The target was nuclear protein SET: MFEVKECKYGKGIFATRDIKKGELIHEAPVIIAPRTEYKYLKNTMFMDYVFWWGKDNKDCALALGYGSLFNHSYKPNALYKHDFERKTINFFAHTPIEAGEEILINYNYDPDDDSPIWFDLI

The starting antibody Fv, with its heavy (H:) and light (L:) chains each numbered sequentially, was: VH: QVQLVQSGAEVKKPGASVKVSCKAFGYTSIFYRIHWVRQAPGQGLEWVGWIDFQFGGTKYAQKFQGRVTMTRDTSISTAYMELSRLRSDDTAVYYCARSYGRIFPHVLAVWGQGTMVTVSS VL: DIQMTQSPSSVSASVGDRVTIACRASQDIGFNLNWYQQRPGKAPQLLIYAADLLESGVPSRFSGSGSGTDFTLTINSLQPEDFATYYCQQSLSSSPTFGGGTKLEIK

Modelled complex:
């Protein structure tokens, strides 16, 4: 479905076939760390790869597999959703994605952002 | 570690424009925002806006919309804030501040030394 | 915009005292509340982020607490260098906002 390639931001995830809107792209298991460990991550490159975790965004999560390799766009073609029961971050196509396109998410879920970001699954 | 160095003080007349620079040193994160915050003499902190340094997206406080432009030059690690049609109540110290990476885009972790902008006839 | 209300606007205290500063958000902001210290004539400095996480180099006498709408900054053993103005700031929205500040004066 996708492959890792070098791009201007380092590595990126690129579609190897057409991906339908709403299709599951990747189910990334996470390693969860308590928020008290964040002080050891700041000022490192890993600051760019962690996600908030928990219903109150209290903890940090490192997405495994390919989950931390998706790059950012304010006009993303993909989105992600936490699965707190399965302890995964799941990535879905937000719009149809053509073969060869980079799969992009919005890193910052921001309720005030005017971009066309979709927060719910299909 | 990360350090922000701003351009020097400016004295301007009403109606003019000012452009303040903010250069970053000791950079370790790919994804961060540069925020601009001002403080009029004896007053509190007022957020002006931010620029996403890597991607160039901006957001401005409604009060400044139409008068402020934030830009950056990634090749020299420098952000800019330009404020036009200056009035006397724009007299303030203007700070740049940098966020932490992906999960703290609006936490103002590192601050520049401030740039005094004085608007007087 | 999310409005941030600080109280008190000023406080006087003696060295060694425990001082508490309150901050209230106009809506639930979770843990997205930060505290800044501004000494006279200086730029603000991040003191506490995410409600209760100390920034590097911040003395352990500083602590933050709260979630949702009500937050507190506490200084457990006030020192002379703690004379400053303290600001809370919400970081939930893409338009962050500051409280009005609390000026701490040492008796």
């Amino acid at each position: 479905m996708f492959e890792v390639k070098e791009c201007k931001y380092g590595k990126g995830i690129f579609a190897t076939r057409d991906i339908k809107k709403g299709e599951l792209i990747h189910e990334a298991p996470v390693i969860i760390a308590p928020r008290t460990e964040y002080k050891y991550l700041k000022n490192t490159m890993f600051m760019d790869y962690v996600f908030w975790w928990g219903k109150d965004n209290k903890d940090c999560a490192l997405a495994l597999g390919y989950g931390s390799l998706f790059n950012h766009s304010y006009k993303p073609n993909a989105l992600y959703k936490h699965d707190f029961e399965r302890k995964t971050i799941n990535f879905f196509a937000h719009t149809p994605i053509e073969a060869g396109e980079e799969i992009l998410i919005n890193y910052n879920y921001d309720p005030d952002d005017d971009s066309p970001i979709w927060f719910d699954l299909i | 570690q990360v350090q922000l160095v701003q351009s020097g003080a400016e004295v301007k007349k009403p109606g003019a424009s000012v452009k303040v620079s903010c250069k970053a040193f000791g950079y370790t994160s790919i994804f961060y925002r540069i925020h601009w915050v001002r403080q009029a003499p004896g007053q509190g902190l007022e957020w002006v806006g931010w620029i996403d340094f890597q991607f160039g997206g901006t957001k401005y406080a409604q009060k400044f919309q139409g008068r402020v432009t934030m830009t950056r030059d990634t090749s020299i690690s420098t952000a800019y804030m330009e404020l036009s049609r200056l009035r006397s109540d724009d007299t303030a110290v203007y700070y740049c501040a940098r966020s932490y990476g992906r999960i703290f885009p609006h936490v103002l972790a590192v601050w520049g030394q401030g740039t005094m902008v004085t608007v007087s006839s | 915009d999310i409005q941030m209300t600080q109280s008190p606007s000023s406080v006087s205290a003696s060295v060694g005292d425990r001082v508490t500063i309150a901050c209230r958000a106009s809506q639930d902001i979770g843990f997205n509340l930060n505290w800044y210290q501004q000494r006279p004539g200086k730029a603000p400095q991040l003191l506490i982020y995410a409600a209760d996480l100390l920034e590097s180099g911040v003395p352990s006498r500083f602590s933050g607490s709260g979630s949702g709408t009500d937050f507190t900054l506490t200084i457990n053993s006030l020192q002379p260098e703690d004379f400053a103005t303290y600001y809370c700031q919400q970081s939930l929205s893409s338009s962050p906002t500051f409280g009005g500040g609390t000026k701490l004066e040492i008796k």

All structures and binding outcomes here were computed, with no affinity measurements behind them.

Round 1 combined H:F55L, H:G57W, L:L53N and L:S56E. On the target, whose residues carry no prefix, H:F55 had rested against Y9 and H72, H:G57 had grazed Y74, L:L53 had contacted R35 and Y38, and L:S56 had hydrogen-bonded to K42. The variant was predicted to bind far more weakly than the starting design, which remained the baseline. It could not be placed reliably on the target, leaving the cause unclear.

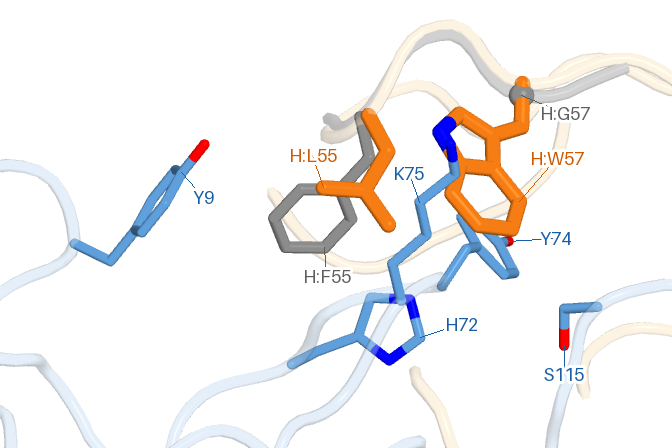
H:F55L and H:G57W are overlaid on the baseline pose near Y9, H72 and Y74, with old side chains gray, new ones orange and target residues blue. These views use one predicted model apiece and draw its polar contacts as dashes; the text follows the consensus of the predictions, so the two can differ.

Round 2 paired H:R102Y with L:L53W. The arginine, in CDR-H3, had hydrogen-bonded to the backbones of M47 and D48 and lain against D48, Y49, F51 and Y107; the leucine had touched R35 and Y38. The pair came out far behind in the prediction. No dependable pose emerged, though rigid aromatic rings may have fitted one or both sites poorly.

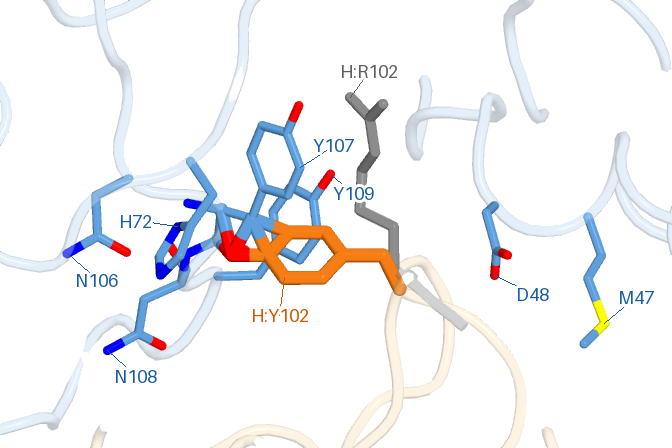
H:R102Y is shown with M47, D48 and Y107.

In round 3, L:L53E replaced the same leucine, and L:S94H replaced a serine hydrogen-bonded to D110. This was computed to be strongly unfavorable. The binding geometry was unresolved, but all three rounds had removed L:L53, suggesting that its aliphatic packing mattered.

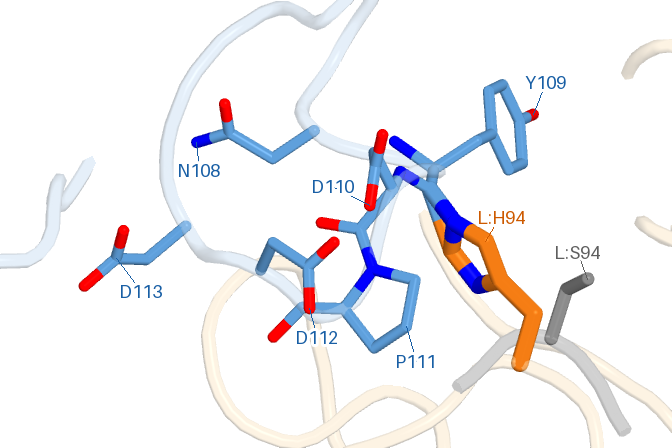
L:S94H appears beside D110, P111 and D112.

Round 4 tried L:S94H with H:R33N, H:D52F and H:F55Q. H:R33 and H:D52 had both hydrogen-bonded to Y74, while H:F55 had contacted Y9 and H72. The set was predicted to be about neutral and was not kept. H:N33 still bonded to Y74, H:F52 lay against H72 and Y74, H:Q55 bonded to S73 and the H72 backbone, and L:H94 met N108 and I122 instead of D110. Gains apparently offset losses, and the tolerance of L:S94H here cast suspicion on L:L53E in round 3.

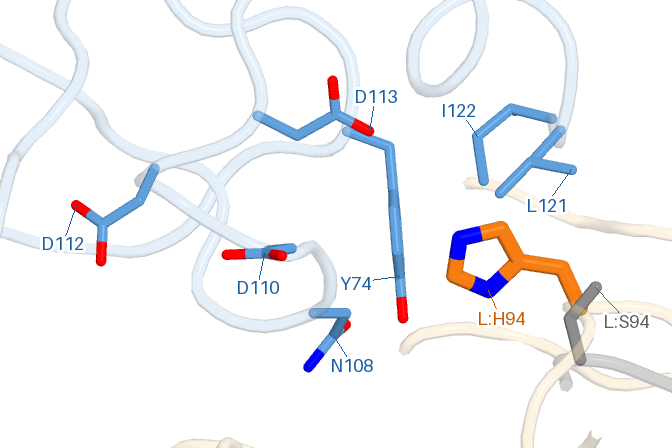
L:S94H is drawn with N108, D110 and I122.

Round 5 introduced H:S29G, H:F31S, H:R102Y and L:S94E. H:S29 had hydrogen-bonded to D48, H:F31 and H:R102 had both contacted D48 and Y107, and L:S94 had bonded to D110. The design was predicted to bind more weakly. H:S31 gained a backbone hydrogen bond to D48, but H:G29 scarcely reached that residue and L:E94 only brushed N108. H:Y102 retained just Y107, so the loss of hydrogen bonds around M47 and D48 probably contributed.

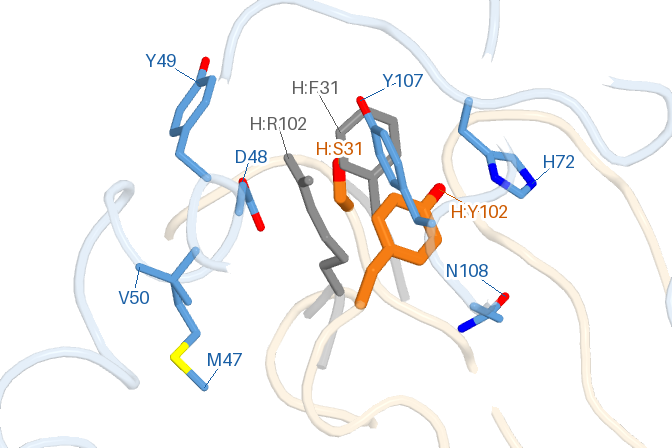
H:R102Y and H:F31S are shown near M47, D48 and Y107.

Round 6 made H:I30K and H:F31L in CDR-H1, where the H:I30 backbone had bonded to D48 and H:F31 had leaned on D48 and Y107. The pair came out ahead in the prediction and became the baseline. H:K30 preserved the backbone bond, while H:L31 kept the packing and added its own backbone bond to D48. The smaller leucine may have let the loop settle closer, and lysine may have complemented the acidic D48.

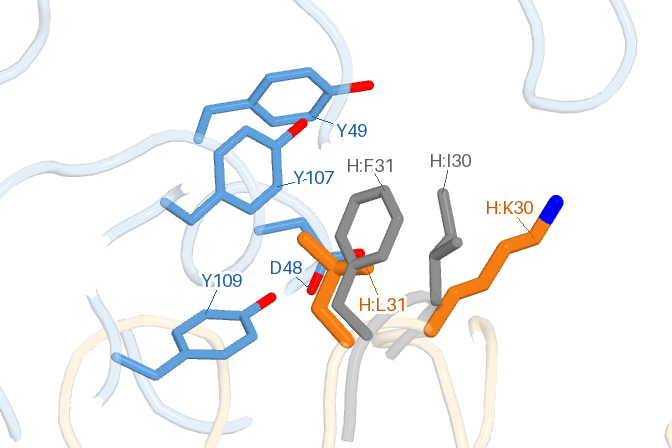
H:F31L and H:I30K appear with D48, Y107 and Y109.

Round 7 combined H:K30I and H:L31T, both beside D48, with H:Y100E and H:F104Y. H:Y100 had contacted K42, and H:F104 had sat among Y38, M47 and W52. Predicted binding was essentially unchanged, and the baseline stood. The pose shifted: H:I30 and H:T31 bonded to D48, H:E100 met M47, and H:Y104 touched Y38 and K58. New packing on Y74 and C60 may have compensated for losses, including a salt bridge between H:R33 and D110.

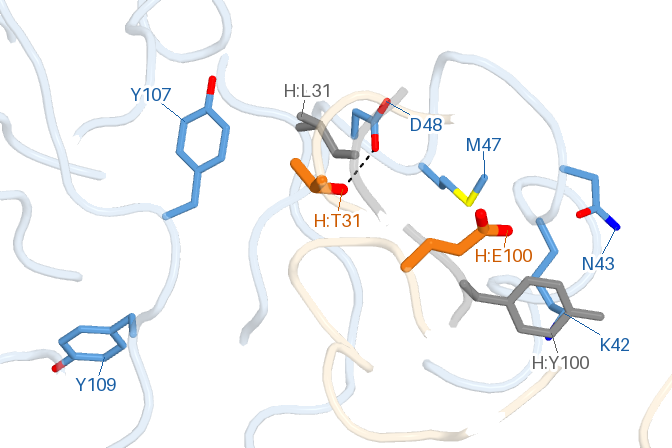
H:L31T and H:Y100E are drawn with K42, M47 and D48.

Round 8 tested H:I103E and L:S56N. The isoleucine had nestled among Y38, M47, V50, F51 and W52, with a backbone bond to W52, whereas the serine only grazed K42. The substitutions were predicted to be highly deleterious. No credible complex was obtained, but the cost of burying a carboxylate in a hydrophobic pocket was the likeliest explanation.

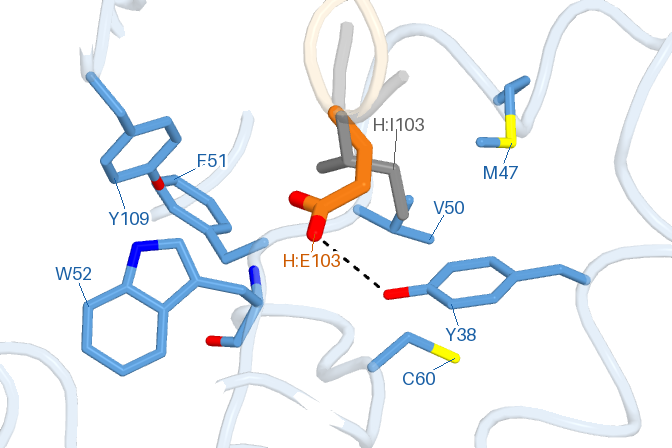
H:I103E is shown among Y38, M47, V50, F51 and W52.

Round 9 brought together H:D52N, L:E55K, L:L92Y and L:S93F. The original residues had, respectively, hydrogen-bonded to Y74, formed a salt bridge with K42, contacted P111 and brushed D112. In the prediction, this variant fell far behind. Its placement was uncertain, although putting a lysine opposite K42 plausibly turned attraction into repulsion.

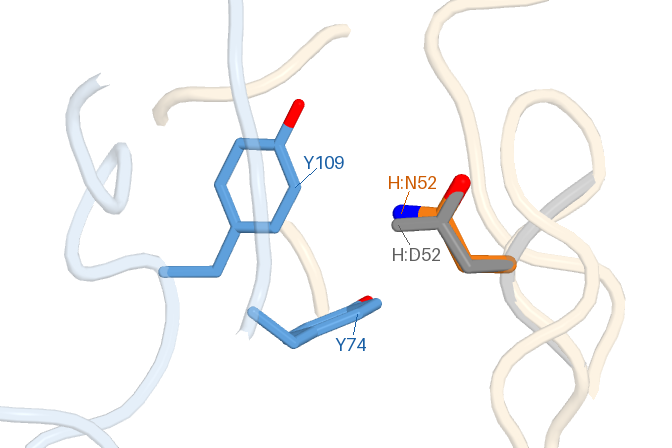
H:D52N is overlaid on the baseline pose beside Y74 and Y109.

In round 10, H:F55W enlarged the ring lying against Y9 and H72, and L:S94D replaced a serine that now bonded to D112. The computed effect was roughly neutral, so neither was retained. Tryptophan kept both partners, suggesting room for a larger aromatic group, while L:D94 made no lasting contact. H:R33 traded its D110 salt bridge for a hydrogen bond to N108.

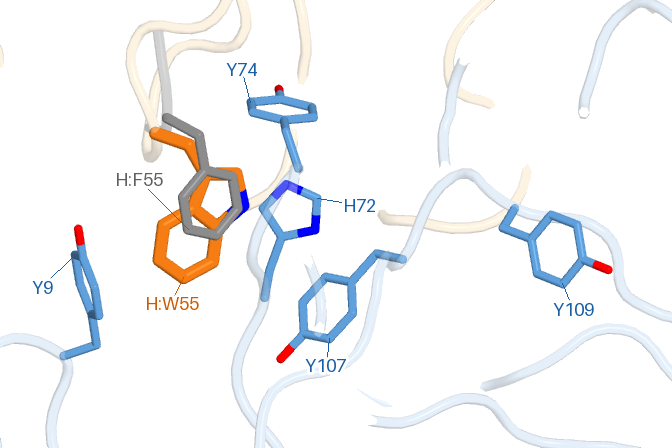
H:F55W appears with Y9 and H72.

Round 11 comprised H:R102T, L:A50I, L:L53W and L:S94D. H:R102 had engaged M47 through F51, Y107 and Y109; the L:A50 backbone had bonded to R35, L:L53 had rested on R35, and L:S94 had bonded to D112. Much weaker binding was predicted. Without a trustworthy pose the cause was uncertain, but threonine was probably too short to replace arginine, and L:L53 had again been removed.

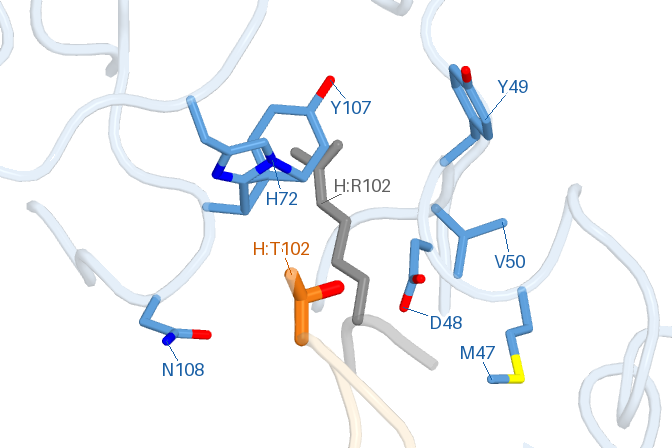
H:R102T is drawn with M47, D48, Y49, V50 and Y107.

Round 12 introduced H:Q54R, H:F55Y, H:I103L and H:H106N. H:Q54 had touched Y9, H:F55 had touched Y9 and H72, H:I103 had filled the hydrophobic pocket, and H:H106 had contacted D110. The set was predicted to be beneficial and formed the new baseline. H:R54 added a hydrogen bond to the Y9 backbone, and H:Y55 and H:L103 preserved their predecessors' packing. The backbone bond to W52 lapsed, and H:N106 had no persistent partner. The Y9 bond, with added packing elsewhere on Y74 and Y38, may have outweighed the losses.

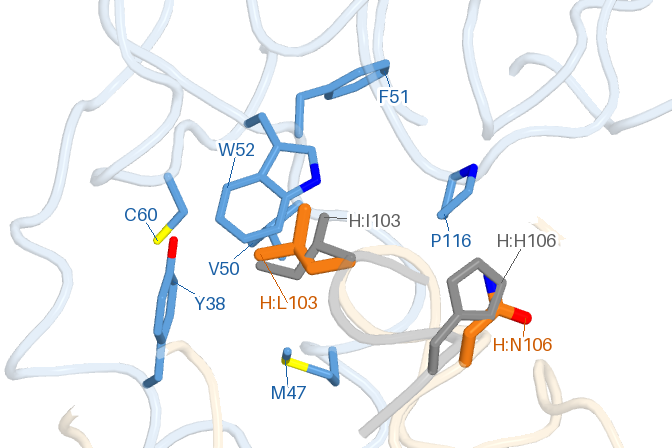
H:I103L and H:H106N are shown with Y38, M47, F51 and W52.

Round 13 combined H:L31P and H:Y100F with the reversions H:R54Q and H:L103I. H:L31 had engaged D48 and Y107, H:Y100 had contacted K42, H:R54 had bonded to Y9, and H:L103 had occupied the pocket. The combination was computed to be unfavorable. H:F100 still touched K42 and H:I103 regained the W52 bond, but H:Q54 lost the bond to Y9. H:P31 lost both Y107 and the backbone bond to D48, the latter probably because proline has no amide hydrogen to donate.

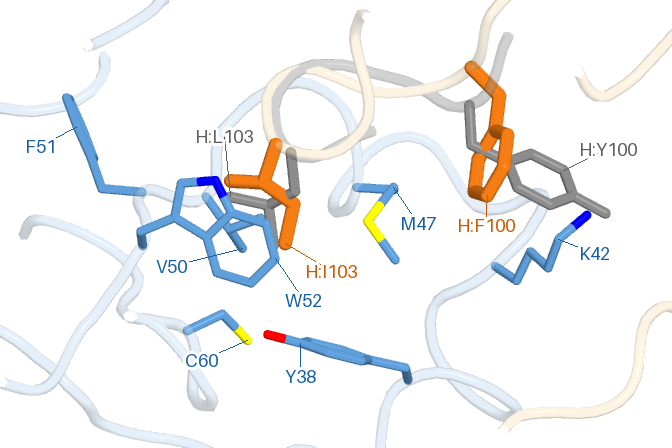
H:L103I and H:Y100F appear with Y38, K42 and W52.

Round 14 made H:F53M, H:Y100Q, L:N32M and L:L92Y. Of the old residues, only H:Y100 had consistently touched the target, at K42. The variant was predicted to bind more tightly and became the baseline. H:Q100 kept that contact, L:M32 reached W52, L:Y92 skimmed P111, and H:M53 remained unengaged. Elsewhere, H:R33 bonded to the Y109 backbone and H:Y55 to N71. Flexible, nonpolar methionine against the W52 indole was a plausible contributor, although no substitution was tested alone.

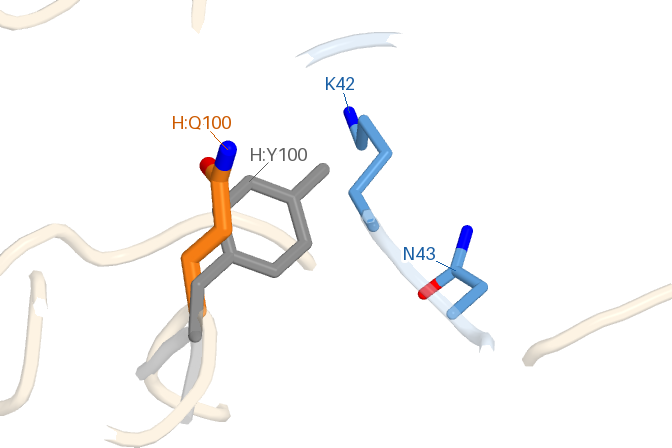
H:Y100Q is drawn beside K42 and N43.

Round 15 tested H:R33S, H:G101Y, L:F31I and L:S93D. H:R33 had bonded to and lain against Y109, H:G101 had grazed M47, L:F31 had covered W52, N57 and K58, and L:S93 had brushed P111 and D112. The design came out behind in the prediction and was dropped. H:Y101 gained Y74 and Y107, and L:D93 rested on P111, but H:S33 lost contact and L:I31 kept only K58. The backbone bond between H:R102 and M47 also vanished, perhaps because replacing the adjacent glycine strained CDR-H3.

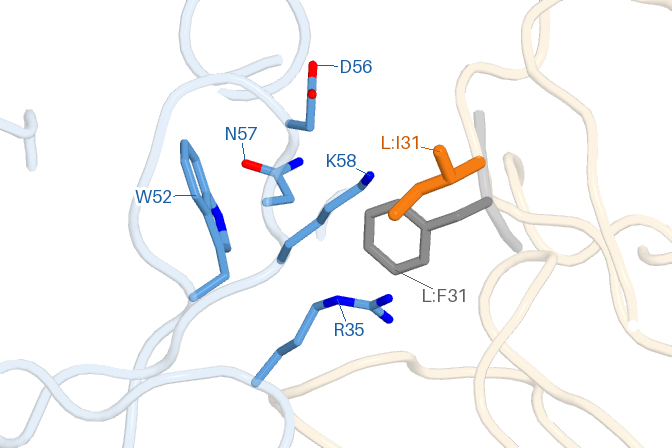
L:F31I is shown with W52, N57 and K58.

The best design came from round 14 and carried the substitutions of rounds 6, 12 and 14. It was predicted to bind far more tightly than the starting antibody, with moderate confidence in the modelled interface. Its sequence was: VH: QVQLVQSGAEVKKPGASVKVSCKAFGYTSKLYRIHWVRQAPGQGLEWVGWIDMRYGGTKYAQKFQGRVTMTRDTSISTAYMELSRLRSDDTAVYYCARSQGRLFPNVLAVWGQGTMVTVSS VL: DIQMTQSPSSVSASVGDRVTIACRASQDIGFMLNWYQQRPGKAPQLLIYAADLLESGVPSRFSGSGSGTDFTLTINSLQPEDFATYYCQQSYSSSPTFGGGTKLEIK

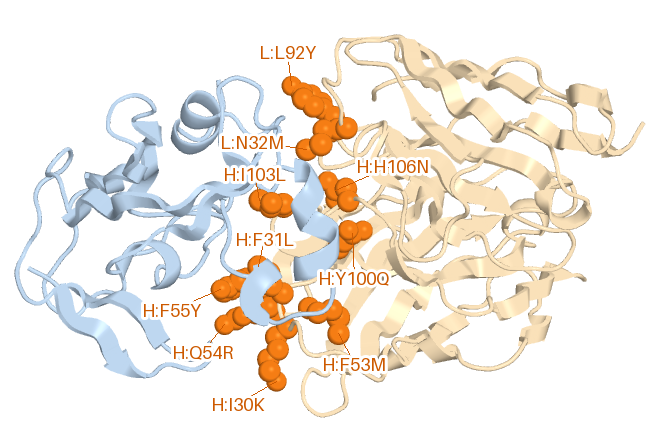
The final complex shows the target in pale blue, the antibody in pale orange and the side chains changed from the start as orange spheres.

The predictions favored an interface centered on CDR-H3: arginine at H:102 along M47 through F51, leucine or isoleucine at H:103 in the hydrophobic pocket, and an aromatic ring at H:104 against Y38. Nonpolar L:F31 and L:M32 extended the packing around W52. Nearby, the favored designs hydrogen-bonded to D48 through H:S29 and the backbones of H:K30 and H:L31, and met Y9 with arginine at H:54 and an aromatic residue at H:55. H:R33 and H:D52 engaged Y109 and Y74, though both positions tolerated change in one combination. In CDR-L2, acidic L:D52 and L:E55 paired with R35 and K42, while L:L53 lay against R35 and Y38.

The predictions disfavored designs that replaced H:R102 or L:L53, put a negative charge at H:103, reversed the charge at L:55, or placed proline at H:31 or a bulky ring at H:101. Because substitutions always came in groups, each of these preferences remained an inference about its position.